A binder for this site must cover exposed hydrophobic side chains, spread over a helix and neighbouring loops, while accommodating the charged and polar groups around them. The target is a Bet v I/Major latex protein domain-containing protein from Pentapetalae, and the binder is a helical miniprotein of 89 residues.

Target sequence: MGASTFTHEFSSLVAPSRMFKALIIDSRTLLPKLLPQFVKEIILIQGDGEAGSIEQVNFNEASPFKYLKQKIEVLDKDNFVCKYTLIEGDPLGDKLESIAYDVKFEAASNGGCLCKMISNYNTIGDFDVKEEEVKEGKETTIGIYRVVESYLLENPQVYA

Starting binder: MTLDEAINKLVELYVRLKREGYMSDSLRRDFEEVKREIDELIKDDDSEEAKRFKRAFSAFLEDPTPENFVKLFFALFLFFLAIMRERRR

At the outset, binder helix 1 meets the target loop around E61 and A62, while helix 4 lies across target L35, F38, P64 and the helix bearing T140 and V147. Each round mutates the reference, meaning the best design so far. All structures and binding changes are computational predictions, not measurements.

## Round 1: Y14F

Y14 in binder helix 1 rests against target A62, and Y14F removes its hydroxyl. The binder's predicted grip tightens greatly, making this variant the reference.

F14 still rests on A62, so the contacts alone do not explain the gain. A plausible reading is that the ring fits well, but the hydroxyl gives up water without finding a good hydrogen-bond partner.

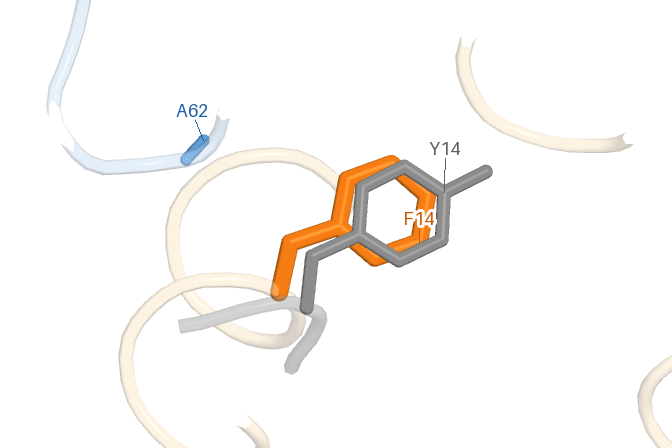
Y14F beside target A62, with the old side chain in gray, the new one in orange and the target in blue. These views use one predicted model apiece and draw its polar contacts as dashes; the discussion ignores those that don't recur across predictions.

## Round 2: V11T

V11 in binder helix 1 only grazes target Q37, N60 and A62. The mutation under test is V11T, which trades a methyl for a hydroxyl, and the result is predicted to bind about as tightly as the reference, which stays.

T11 settles against target A62, while helix 4 loses some contacts, including binder F80 with target L35. These changes may offset each other.

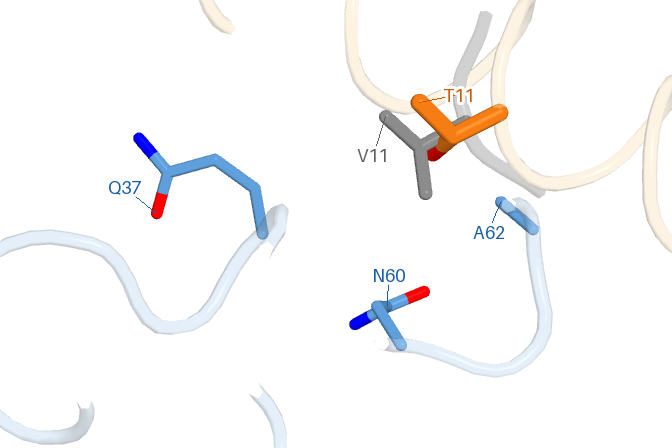
V11T with target Q37, N60 and A62.

## Round 3: F77V

F77 in binder helix 4 spans target F38, T140 and I144. The F77V variant's affinity is estimated to be lower than that of the reference, so F77 stays.

V77 reaches only target F38. Nearby contacts rearrange, with binder L78 now meeting target T140, but the short, branched valine probably leaves this hydrophobic patch underfilled. Valine is also less suited to a helix.

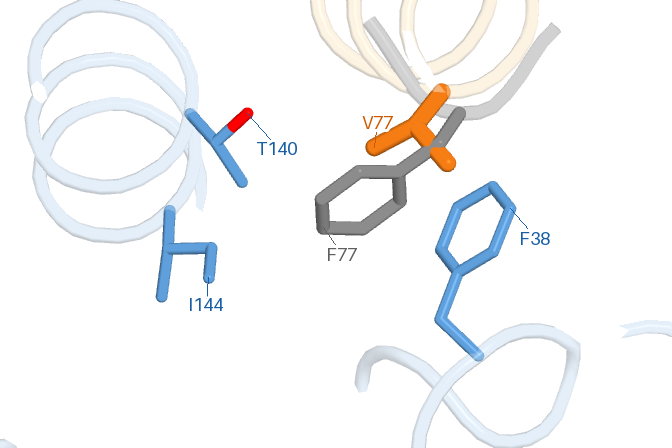
F77V with target F38, T140 and I144.

## Round 4: R19K

R19 in binder helix 1 forms a salt bridge with target E61, and R19K keeps the charge on a shorter side chain. In predicted binding it roughly matches the reference and is not adopted.

K19 has no lasting contact with the target. The bridge therefore seems to contribute little, as is common for ion pairs exposed to water.

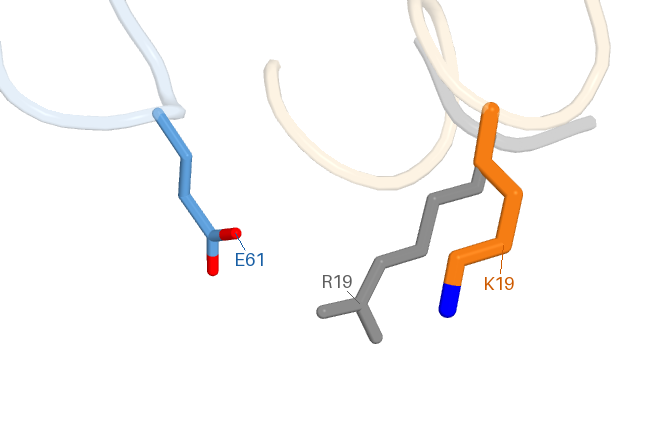
R19K with target E61.

## Round 5: F14W

The binder is altered by F14W, enlarging the ring that sits against target A62. Its modelled grip loosens sharply, and F14 is retained.

W14 still touches A62, but binder F73 loses its contact with that target residue. The bulky indole may crowd a space that helices 1 and 4 share.

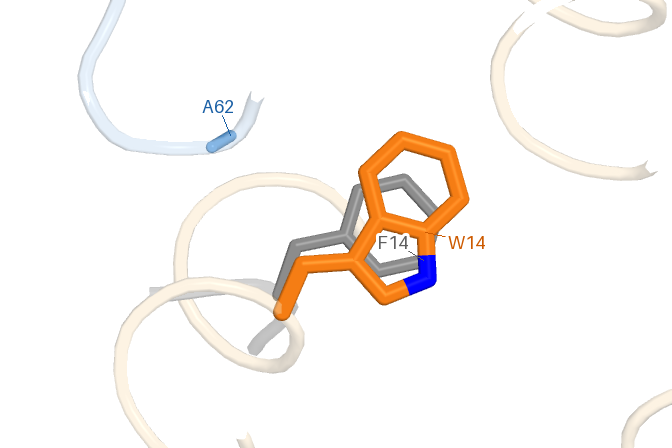
F14W with target A62.

## Round 6: F77Y

F77Y adds a hydroxyl to the binder ring that covers target F38, T140 and I144. The resulting protein is predicted to be a looser binder than the reference and is set aside.

Y77 keeps the same partners, although contacts shift elsewhere and binder F80 leaves target L35. The likely cost is placing a polar group against a largely nonpolar surface.

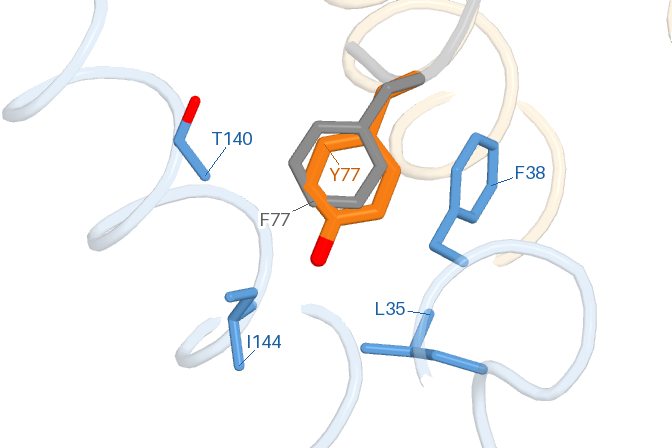
F77Y with target L35, F38, T140 and I144.

## Round 7: L81K

L81 in binder helix 4 nestles among target L35, G143, I144 and V147. The L81K variant's affinity is estimated to fall far below that of the reference, so leucine stays.

K81 retains V147 from that group and hydrogen-bonds to the backbone of target L34. The whole binder shifts, and its F77 parts from target T140. Burying a charge in this hydrophobic hollow probably costs much more than the hydrogen bond returns.

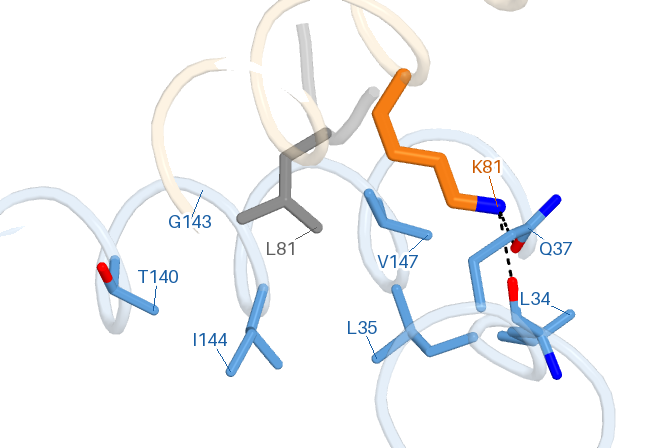
L81K with target residues including L34, L35, G143, I144 and V147.

## Round 8: F80L

F80 in binder helix 4 lies over target L35, Q37 and F38. Compared with the reference, F80L underperforms in predicted binding and is dropped.

L80 holds only target F38, and binder L81 loses target I144. Leucine preserves the hydrophobic character but apparently lacks the breadth to cover this loop.

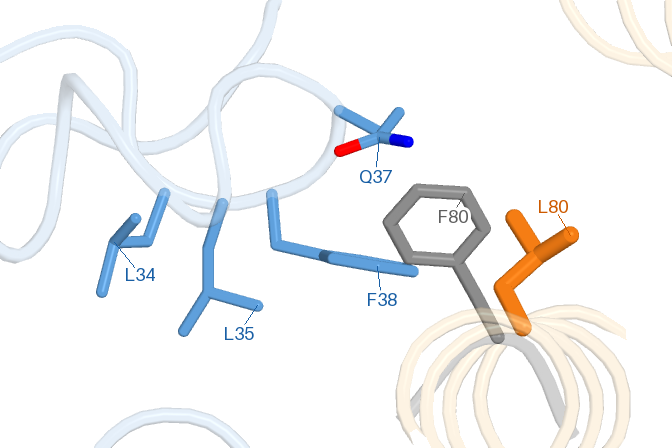
F80L with target L34, L35, Q37 and F38.

## Round 9: R88M

R88, in the binder's tail, leans on target S150. R88M removes its charge, leaving the predicted grip much as it was and the reference unchanged.

M88 touches target S150 and Y151. The added contact brings no clear benefit, perhaps because a residue so near the chain end is mobile.

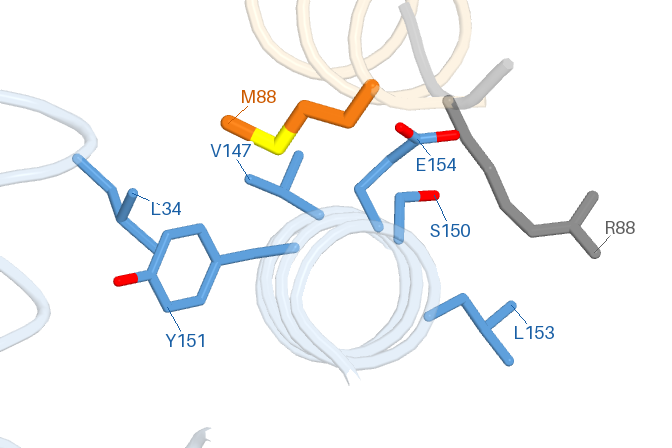
R88M with target residues including S150, Y151 and E154.

## Round 10: F77L

F77L puts an aliphatic side chain where the binder's ring meets target F38, T140 and I144. The variant is computed to be about as tight a binder as the reference, which keeps F77.

L77 contacts only target F38, as valine did, and its neighbours rearrange similarly, so the contacts do not clearly separate the two outcomes. Leucine's greater bulk and stronger preference for helices may account for the difference.

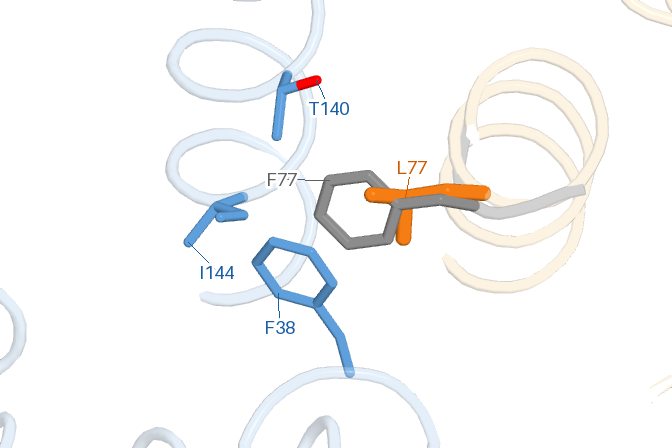
F77L with target F38, T140 and I144.

## Round 11: F14M

F14M replaces the binder ring on target A62 with a flexible chain. Its estimated affinity is lower than that of the reference, and F14 remains.

M14 only brushes A62, and binder F69 loses target P64. Together with the tyrosine and tryptophan variants, this suggests that the position suits a rigid, nonpolar ring of moderate size.

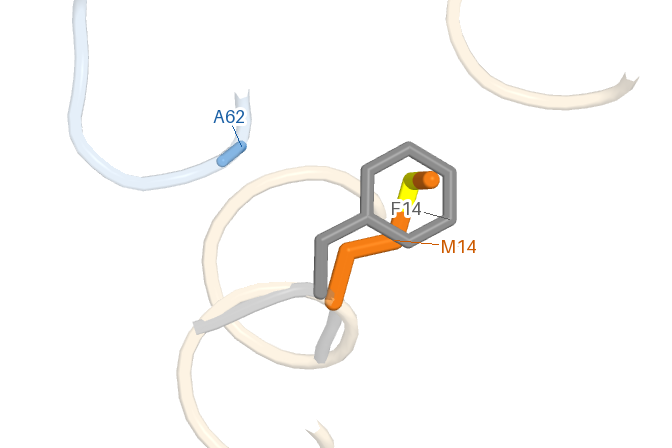
F14M with target A62.

## Round 12: L76I

L76 in binder helix 4 makes only glancing contact with target F38, and L76I moves its branch point nearer the backbone. In predicted binding the variant trails the reference and is not kept.

I76 has no consistent target contact, while binder M84 gains target L35. These small changes hardly explain the loss, which may instead come from poorer packing within the binder.

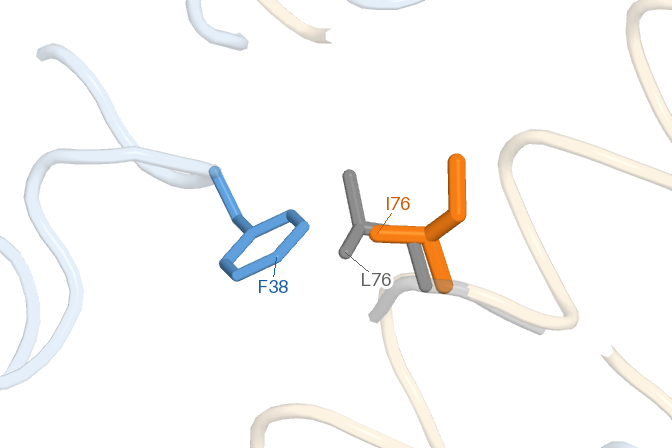
L76I with target F38.

## Round 13: F73H

F73 in binder helix 4 sits among target F38, A62, S63 and P64. F73H gives it a smaller, polar ring. The predicted grip is thereby tightened, and this variant becomes the reference.

H73 keeps those partners except A62, and binder R52 gains a salt bridge with target E136. Histidine may better suit the loop's polar backbone, though no hydrogen bond from it to the target is seen, and the benefit could be indirect.

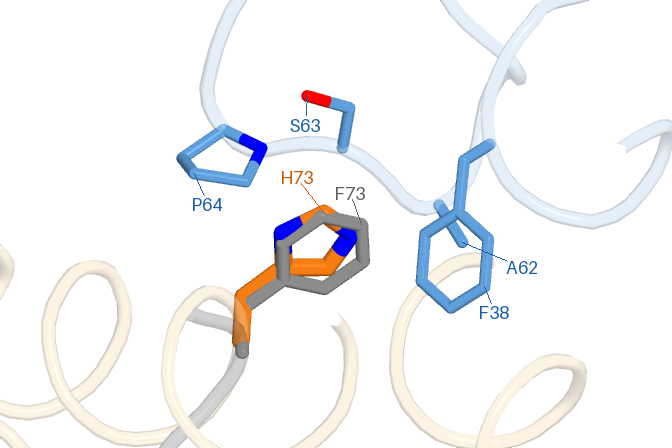
F73H with target F38, A62, S63 and P64.

## Round 14: R85Y

R85 in binder helix 4 lies against target R146, another positive residue. R85Y substitutes a neutral ring, and the result is expected to bind about as tightly as the reference, so R85 stays.

Y85 touches target R146 and S150. Meanwhile, binder R52 loses its bridge to target E136 and comes near the positive target K135. Any relief of repulsion at one position may be cancelled at the other.

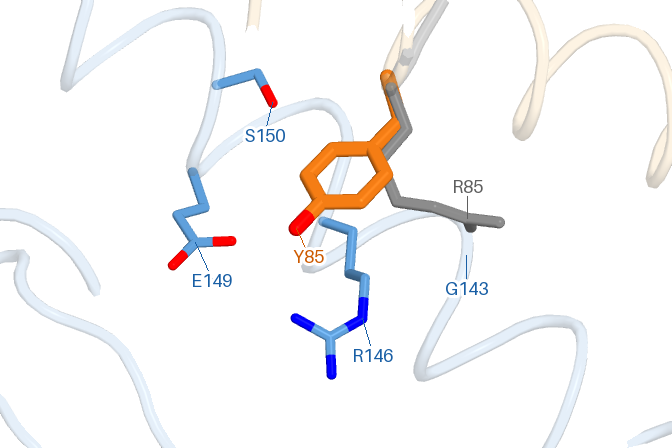
R85Y with target G143, R146, E149 and S150.

## Round 15: K9A

K9 in binder helix 1 makes no regular contact with the target. The K9A variant's affinity is estimated to be close to that of the reference, and it is not carried forward.

A9 does not engage the target either, consistent with a position outside the interface.

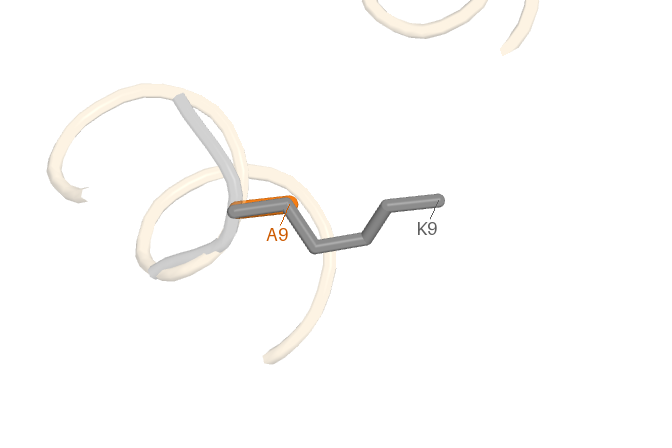
K9A, with no target residue near enough to be drawn.

## Round 16: V11L

Binder V11 now just skims target N60 and A62, and V11L lengthens it. The variant outperforms the reference in predicted binding and takes its place.

L11 presses against target Q37 and A62, and binder V70 gains target F65. Leucine probably reaches across both target loops where the shorter valine and threonine cannot. The bridge from binder R19 to target E61 disappears, again suggesting that it is dispensable.

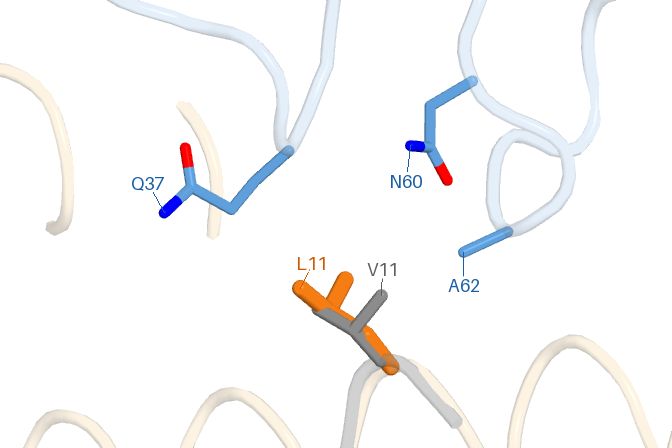
V11L with target Q37, N60 and A62.

## Round 17: R88H

The binder is altered by R88H, at a tail position that now touches target S150 and E154. Its modelled grip is essentially unchanged, and the reference stands.

H88 meets target S150 and Y151, as methionine did. This edge of the site appears to tolerate quite different side chains.

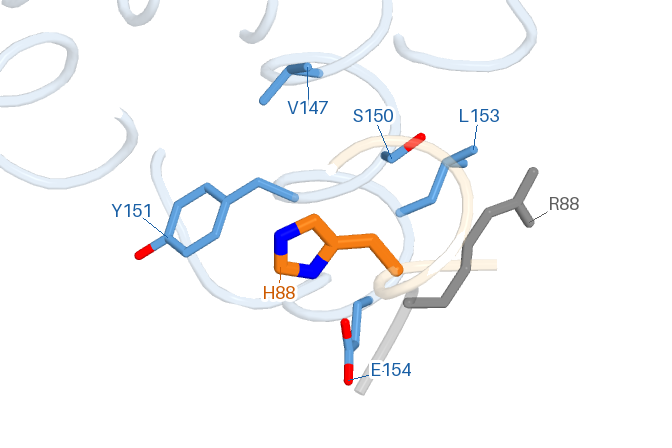
R88H with target V147, S150, Y151, L153 and E154.

## What the target asks of a binder

The best design carries Y14F, F73H and V11L. It is predicted to bind far better than the start, with a confidently modelled interface.

Final binder: MTLDEAINKLLELFVRLKREGYMSDSLRRDFEEVKREIDELIKDDDSEEAKRFKRAFSAFLEDPTPENFVKLHFALFLFFLAIMRERRR

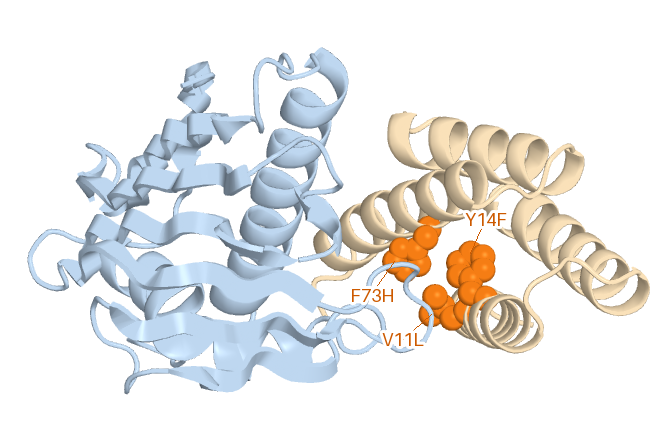
The final complex, with the target in pale blue, the binder in pale orange and the side chains that differ from the start as orange spheres.

The predictions favor a hydrophobic face on binder helix 4. That means phenylalanine or leucine at 77 against target F38, a broad ring at 80 over target L35, Q37 and F38, and leucine at 81 beside target G143 and V147. At binder position 73, next to target S63 and P64, histidine is preferred to phenylalanine.

On helix 1, they favor phenylalanine at 14 against target A62, and leucine at 11 to reach target Q37 as well. Binder K18 hydrogen-bonds to the target backbone at E61 and S63, and binder R52 pairs with target E136 and E139, though neither is tested by mutation. Binder positions 9, 19, 85 and 88 tolerate the replacements tried.

The predictions argue most strongly against lysine at binder position 81 and against a hydroxyl or a larger ring at 14. They also disfavor methionine at 14, valine or tyrosine at 77, leucine at 80 and isoleucine at 76. At this site, the size and shape of the nonpolar side chains appear to matter more than the charges tested around the rim.